Mutations in a minibinder against a DUF1273 family protein

The target is a DUF1273 family protein from Lachnospiraceae, and the sequence shown may be one domain of it. The site is a mostly helical surface that mixes hydrophobic and charged side chains.

Target sequence: MKMCVTGHRPNKLYGYDLTDDRWIALKEDFKQILIENKCDEAITGMALGVDTIFAYAVLELKEDGHDIKLHCAVPCRNFSGKWNIYDRVKYRNIISLADTVKLVSDEEYKPYLMQKRNEYMVDHSDKVIAVWDGSKSGTKNCIDYAKKVGKDIIFVQP

Starting binder, 64 residues: FLSKEEYEKLARELFENLLKHLTPFAKKYASKILEKVVERIRAGVSSEEEFERIIDEVFDEALQ

The two are predicted to dock like this:
């Protein structure tokens, strides 16, 4: 079972402090979903917020002895290049602990490359986990694509 | 312009922030990365660009 995640950036959800209890609760929810679905490969888009917490959830399952792999789908060159140093170190740490990393588009940042990364993740997954508040967003675009190509979606309420 | 000691303090501060989110295994791994970063800083660092390059290089080395 291969699963990917889509969800909001920190400013649309619980903010930039990932030790917030709401972020921690979401991480535990992801672990339960991954176990219940017998996920053996989890795919993150490496964005701030949901993507980062999902990566931590997968890494914790690996440490607990679960047979699960982390696959990082990076949308473009220098994706984290304009992030502050604290977020770049978290990014580097997750990348260094991942089982595999894919550079989806070998070019500089352009807004449409985020959707190409979303489509790559959905195409390589059996199910999509969506953390979505109902608003128009990159999350909605990913959900719409998953529906178009017939992938099951597990919705997690923020 | 930061001294070696100030860059070491910054590296420790960055990794302390990282550790807030990690499991025991990942904390042990991140602590080993920090030790290597500090070792390179003590050997010499002259710019913010070199500081960030040291961090990147230590992470890249750890993949091997």
């Amino acid at each position: 079972m291969k699963m990917c995640v889509t969800g909001h950036r920190p400013n649309k959800l619980y903010g930039y402090d990932l030790t917030d209890d709401r972020w921690i609760a979401l991480k535990e929810d992801f672990k339960q979903i991954l176990i219940e679905n017998k996920c053996d490969e989890a795919i993150t888009g490496m964005a701030l917020g949901v993507d980062t917490i999902f990566a931590y959830a997968v890494l914790e399952l690996k440490e607990d002895g679960h047979d699960i792999k982390l696959h990082c789908a990076v949308p473009c060159r220098n994706f984290s290049g304009k992030w502050n140093i604290y977020d770049r170190v978290k990014y580097r740490n997750i990348i260094s602990l991942a089982d595999t990393v894919k550079l989806v588009s070998d070019e500089e940042y352009k807004p449409y490359l985020m959707q190409k990364r979303n489509e790559y993740m959905v195409d390589h997954s059996d199910k999509v986990i969506a953390v979505w508040d109902g608003s128009k967003s990159g999350t909605k675009n990913c959900i719409d694509y998953a529906k178009k190509v017939g992938k099951d979606i597990i919705f997690v309420q923020p | 312009f930061l001294s070696k000691e100030e860059y070491e303090k910054l590296a420790r501060e960055l990794f302390e922030n990282l550790l807030k989110h990690l499991t025991p295994f990942a904390k042990k791994y991140a602590s080993k990365i920090l030790e290597k970063v500090v070792e390179r800083i003590r050997a010499g660092v002259s710019s913010e660009e070199e500081f960030e390059r040291i961090i990147d290089e230590v992470f890249d080395e750890a993949l091997q």

All structures and binding outcomes here are computed predictions, and none comes from an assay. Initially, binder helix 1 lies along the target from I85 to N93 and reaches Y56, the following loop and helix 2 meet target E60, E63, S96 and L97, and helix 3 faces target R88 and R92. Each candidate is made from and compared with the parent sequence, the best design up to that point.

(1) The mutation is F to A at position 59, in helix 3, where the ring rests against target R92 and N93. It seems to hurt predicted binding and is dropped. No reliable bound arrangement emerges, possibly because a methyl group cannot cover the surface that the ring buries.

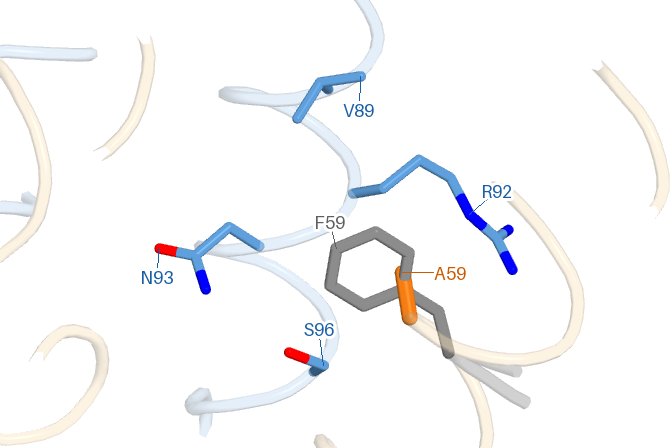
F to A at position 59, overlaid on the parent's pose, with the old side chain gray, the new one orange and target V89, R92, N93 and S96 blue. Here and below, any dashes link polar atoms that lie close in one sampled model; the text counts only contacts that most of the models share.

(2) L to K at position 63 replaces a leucine that touches target S96 from the end of helix 3. The modelled interface is likely better than the parent's, and the mutation is kept. Lysine retains that contact and hydrogen-bonds to the backbone of target I95 and A98, suggesting that its amine suits exposed carbonyls near the end of the target helix. Binder L14 and F15 also gain contact with target V89, while binder L22 leaves target Y56.

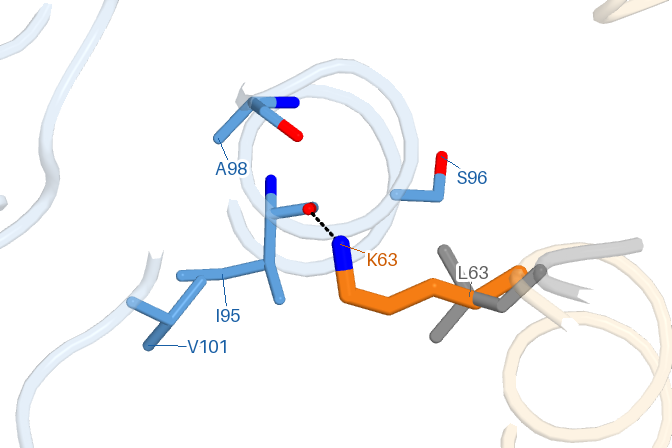
L to K at position 63, with target I95, S96, A98 and V101.

(3) L to W at position 14 alters a helix 1 residue seated on target I85, Y86 and V89. This candidate is predicted to underperform the parent sequence and is set aside. The binder cannot be placed with confidence, perhaps because the indole is too bulky for this patch.

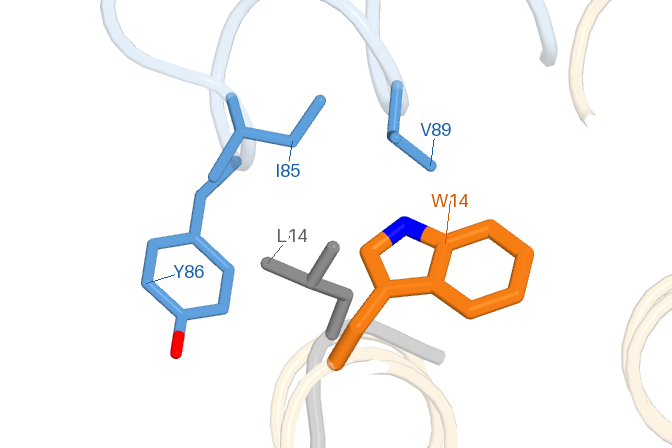
L to W at position 14, with target I85, Y86 and V89.

(4) F to Y at position 15 adds a hydroxyl to a helix 1 ring that contacts target V89. It seems to hurt predicted binding severely, so phenylalanine stays. The bound geometry is uncertain, but burying a hydroxyl without a partner could disturb either the interface or the binder's core.

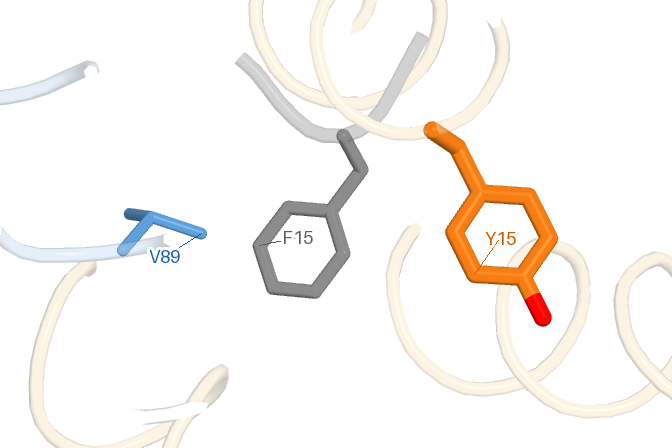
F to Y at position 15, beside target V89.

(5) D to Y at position 60 replaces a helix 3 aspartate that forms a salt bridge with target R92. The computed interface is likely about equal to that of the parent, which is retained. Tyrosine finds no lasting contact, binder F15 leaves target V89, and binder K63 loses its bond to target I95. These losses do not explain the tie, though exposed salt bridges often contribute little.

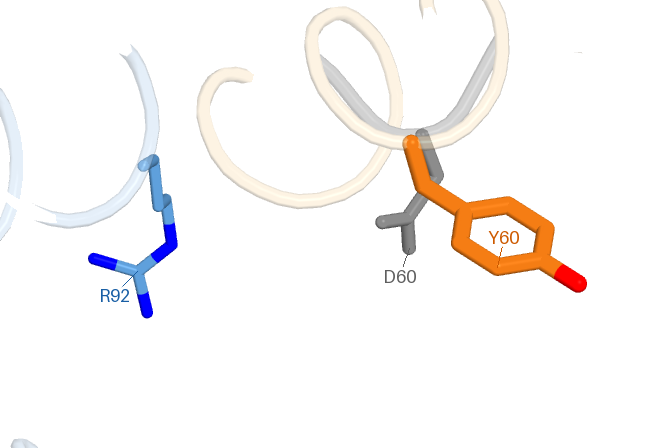
D to Y at position 60, beside target R92.

(6) L to F at position 18 changes a helix 1 residue nestled among target V89, K90 and N93. The candidate is expected to underperform the parent and is not kept. No dependable model of the complex results; a rigid ring may fit this space less well than leucine.

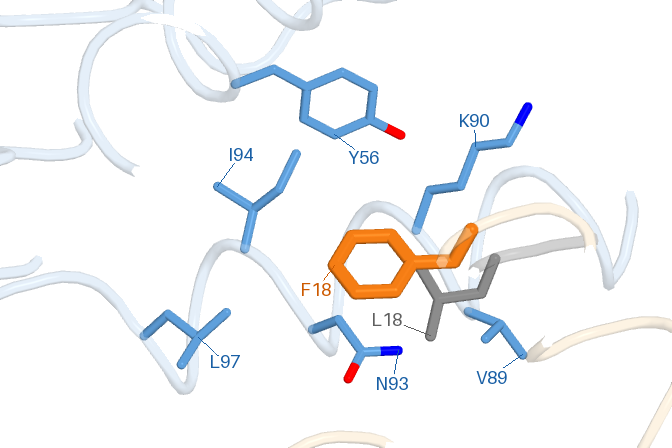
L to F at position 18, with target Y56, V89, K90, N93, I94 and L97.

(7) This candidate combines L to E at position 14 with F to L at position 15. Binder L14 touches target I85, Y86 and V89, and binder F15 shares the last of these. The pair seems to hurt predicted binding greatly and is discarded. The binder's placement is unresolved. A charge against a hydrophobic patch is a plausible cause, but its effect cannot be separated from losing the ring.

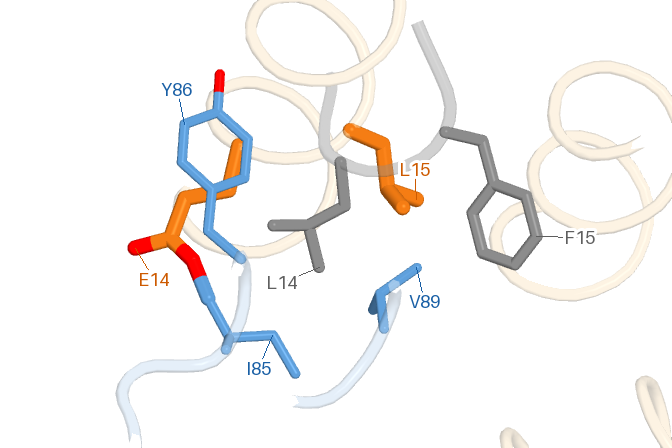
L to E at position 14 and F to L at position 15, with target I85, Y86 and V89.

(8) Y to N at position 29, in helix 2, replaces a tyrosine that lies against target S96 and L97 and hydrogen-bonds to the serine. The predicted interface is likely on a par with the parent's, so the parent stands. Asparagine touches only target L97, which suggests that the tyrosine's hydrogen bond is dispensable.

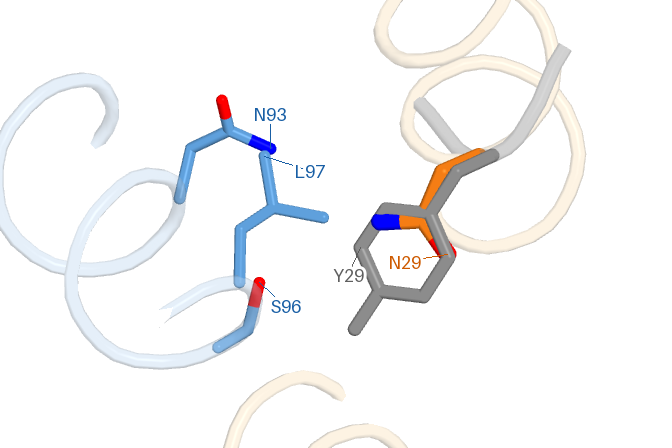
Y to N at position 29, with target N93, S96 and L97.

(9) Y to Q at position 29 exchanges the same tyrosine, on target S96 and L97, for a longer amide. The candidate is predicted to outperform the parent sequence and takes its place. Glutamine makes no persistent target contact, and binder F15 loses touch with target V89, so the contacts do not account for the gain.

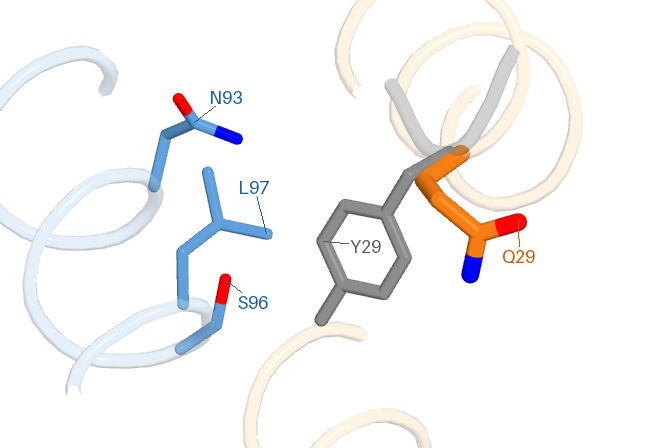
Y to Q at position 29, with target N93, S96 and L97.

(10) N to S at position 17 shortens a helix 1 residue that leans on target Y86 and hydrogen-bonds to target K90. It seems to weaken predicted binding and is dropped. Serine still meets the tyrosine but loses the hydrogen bond, probably because it cannot reach the lysine.

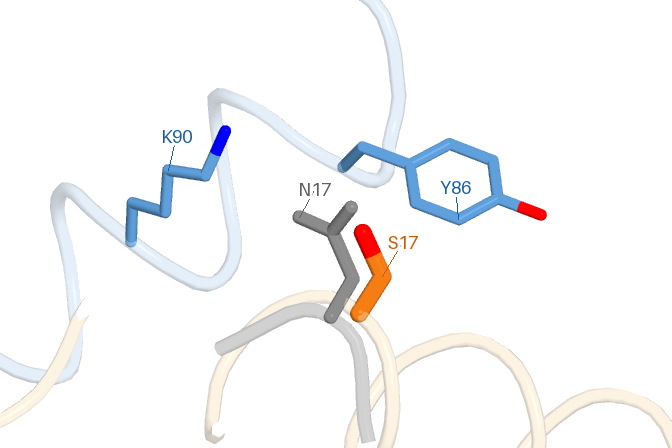
N to S at position 17, with target Y86 and K90.

(11) N to D at position 17 comes with F to K at position 25, in helix 2. The asparagine contacts target Y86 and K90, while the phenylalanine's backbone hydrogen-bonds to target E63. The modelled interface is likely better than the parent's, and both mutations carry forward. Binder D17 stays on target Y86 and forms a salt bridge with target K90, and binder K25 preserves the backbone bond. Both charges plausibly complement the target, but neither can be credited alone.

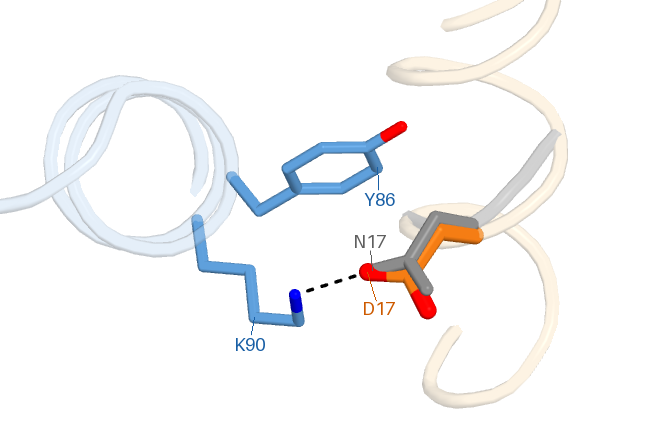
N to D at position 17, with target Y86 and K90.

(12) L to M at position 10 changes a helix 1 residue that only grazes target Y86. The candidate is predicted to roughly match the parent, which remains in place. Methionine holds no consistent contact, and binder L14 slips off target V89. Position 10 is probably too peripheral for this exchange to matter.

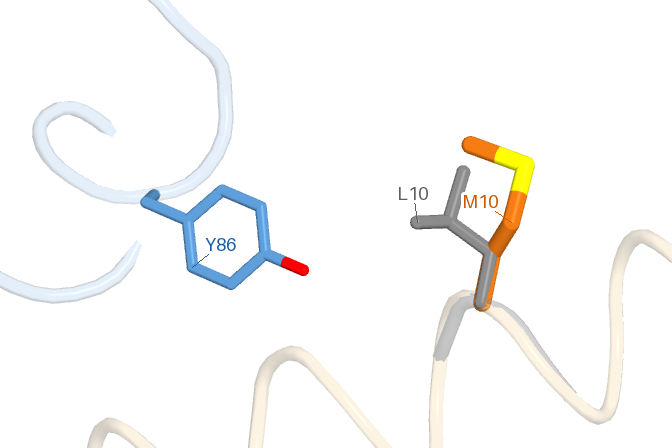
L to M at position 10, near target Y86.

(13) D to H at position 17 is paired with K to Y at position 25. The aspartate touches target Y86 and pairs with target K90, and the binder lysine's backbone bonds to target E63. Together they seem to hurt predicted binding badly, and neither is kept. Histidine retains target Y86 but loses the salt bridge, while tyrosine keeps the backbone bond and rests on target E63. Lost charge complementarity is a likely reason, with each mutation's share unknown.

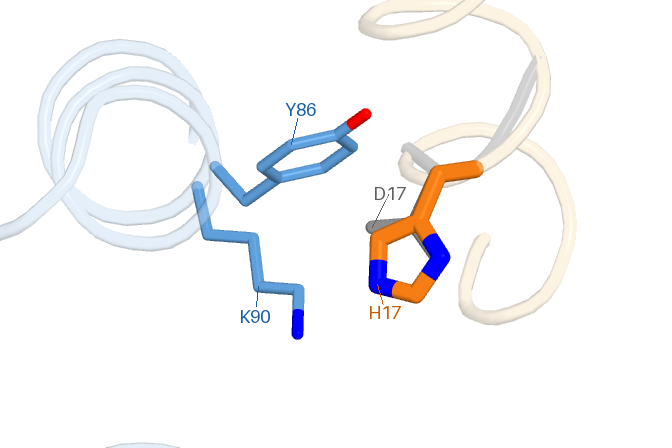
D to H at position 17, with target Y86 and K90.

(14) L to V at position 14 shortens the side chain facing target I85, Y86 and V89. The computed interface is likely better, making this the parent sequence. Valine keeps those partners, binder F15 regains target V89, and binder F51 and I55 meet target I85 as binder E52 leaves it. A side chain branched near the backbone may let helices 1 and 3 settle more snugly around this patch.

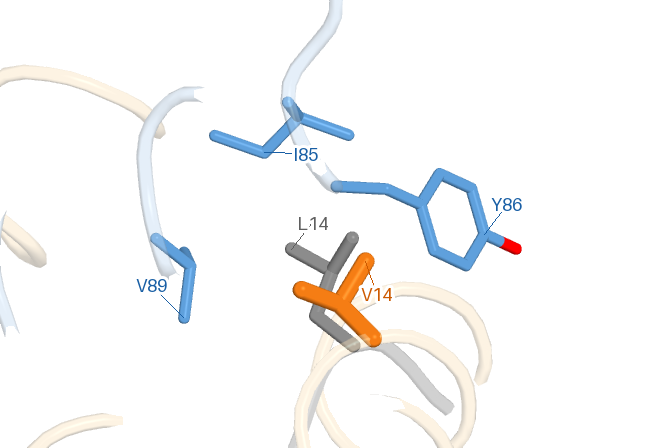
L to V at position 14, with target I85, Y86 and V89.

(15) Q to R at position 29 lengthens a residue that just brushes target S96 and L97. It seems not to matter for predicted binding, so glutamine stays. Arginine hydrogen-bonds to the side chain and backbone of target S96 and lies on target L97. However, binder L22 leaves target N93 and binder K25 loses its backbone bond to target E63, which may offset the gains.

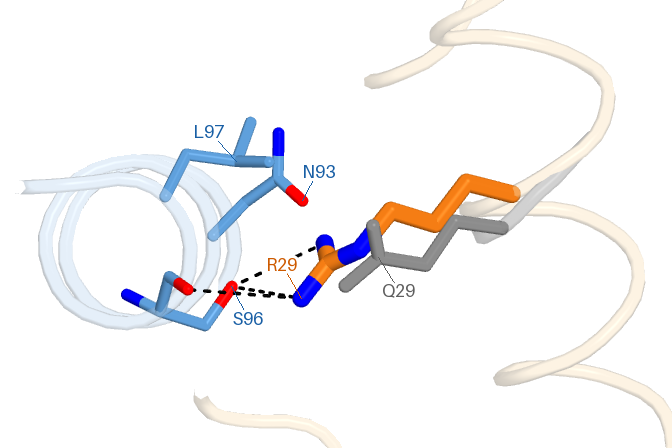
Q to R at position 29, with target N93, S96 and L97.

(16) L to W at position 18 replaces the leucine among target V89, K90 and N93. The predicted interface is likely far worse than the parent's, and leucine is retained. Tryptophan touches target V89 and hydrogen-bonds to target N93, but loses target K90. Binder F15, L22 and K25 also lose interactions, suggesting that the large ring displaces its neighbors.

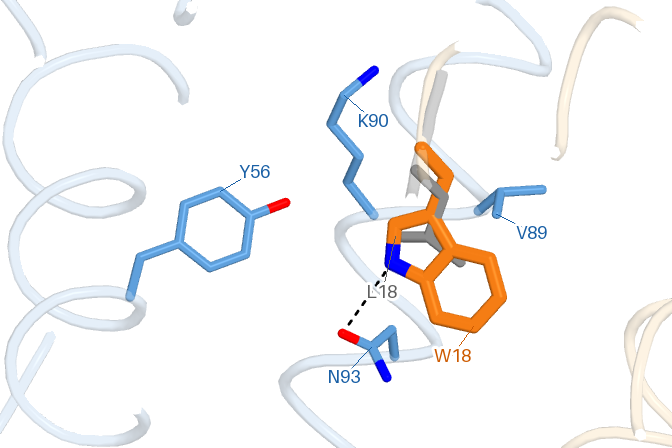
L to W at position 18, with target Y56, V89, K90 and N93.

(17) V to I at position 14 adds a carbon against target I85, Y86 and V89. The candidate is expected to roughly match the parent, so valine remains. Isoleucine keeps the same partners, binder E52 replaces binder F51 on target I85, and binder D56 loses its packing against target R92. Valine and isoleucine are both beta-branched, so shape may count for more than a small size difference.

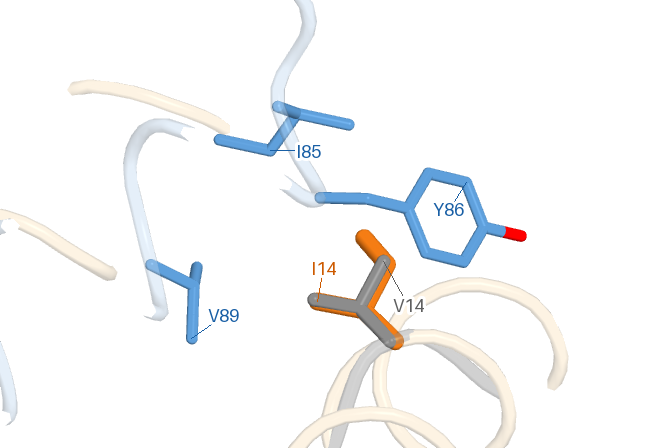
V to I at position 14, with target I85, Y86 and V89.

(18) F to L at position 51 removes a helix 3 ring that touches target I85. It seems to make little difference to predicted binding and is not adopted. Leucine maintains the contact, joined by binder E52, so an aromatic ring appears unnecessary here.

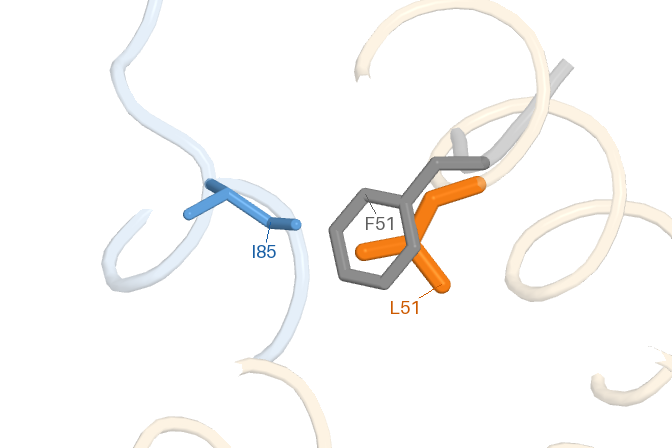
F to L at position 51, beside target I85.

(19) This candidate carries H to T at position 21, A to M at position 26 and Q to R at position 29. In helix 1, the histidine contacts target L18, Y56 and K90. In helix 2, the alanine skims target E63 and L97, and the glutamine skims target S96 and L97. The modelled interface is likely better than the parent's, and all three are kept. Threonine retains target L18 and Y56 and hydrogen-bonds to the latter, methionine reaches target L59, E60 and L97, and arginine bonds to target N93 and S96 while resting on L97. Binder K20 and L22 leave target T19 and N93, respectively, and binder K25 loses its backbone bond. Since arginine alone is about neutral, the gain probably involves position 21, position 26 or the combination.

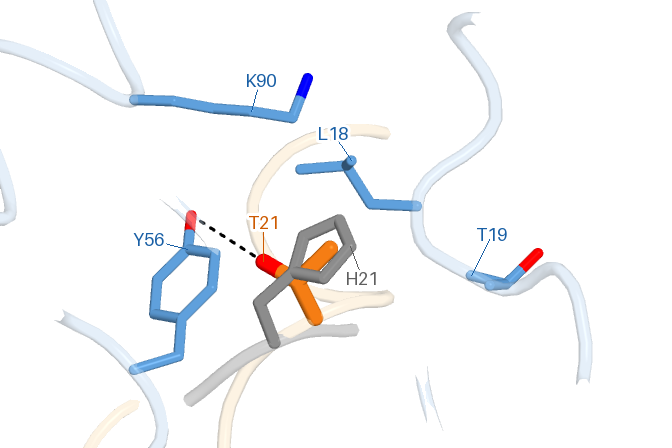
H to T at position 21, with target L18, T19, Y56 and K90.

Candidate 19 is the best overall, with a confidently modelled interface and far better predicted binding than the starting design.

Final binder: FLSKEEYEKLAREVFEDLLKTLTPKMKKRASKILEKVVERIRAGVSSEEEFERIIDEVFDEAKQ

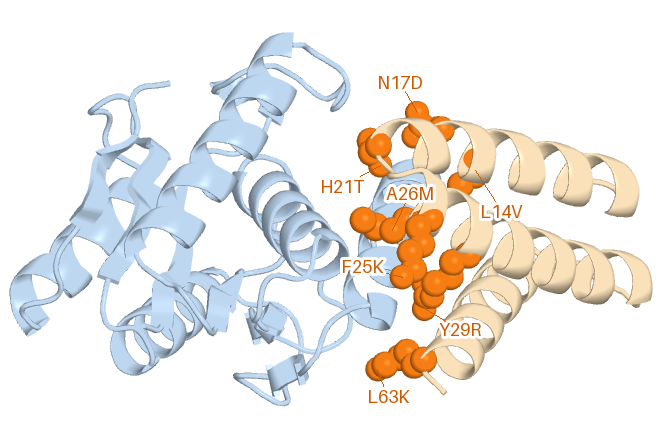
The final complex, with the target pale blue, the binder pale orange and side chains that differ from the start as orange spheres.

The predictions favor a closely fitted hydrophobic center over target I85, Y86 and V89, extending to N93. On the binder, this means valine or isoleucine at 14, leucine at 18 and phenylalanine at 15 and 59, supported by I55 and either phenylalanine or leucine at 51. They disfavor large rings at 14 and 18, a hydroxyl on the ring at 15, truncation at 59 and possibly a charge at 14.

Around that center, the predictions favor a binder residue at 17 that can bond to target K90, such as aspartate, and a lysine at 63 near target S96. Binder T23 and K25 meet target E63, while binder D56 and D60 pair with target R92, although D60 appears replaceable. Binder T21, M26 and R29 are favored as a set, offering a hydroxyl to target Y56, a flexible hydrophobic chain to target L59 and L97, and hydrogen bond donors to target N93 and S96. A new hydrogen bond does not by itself improve predicted binding, particularly when neighboring contacts are lost.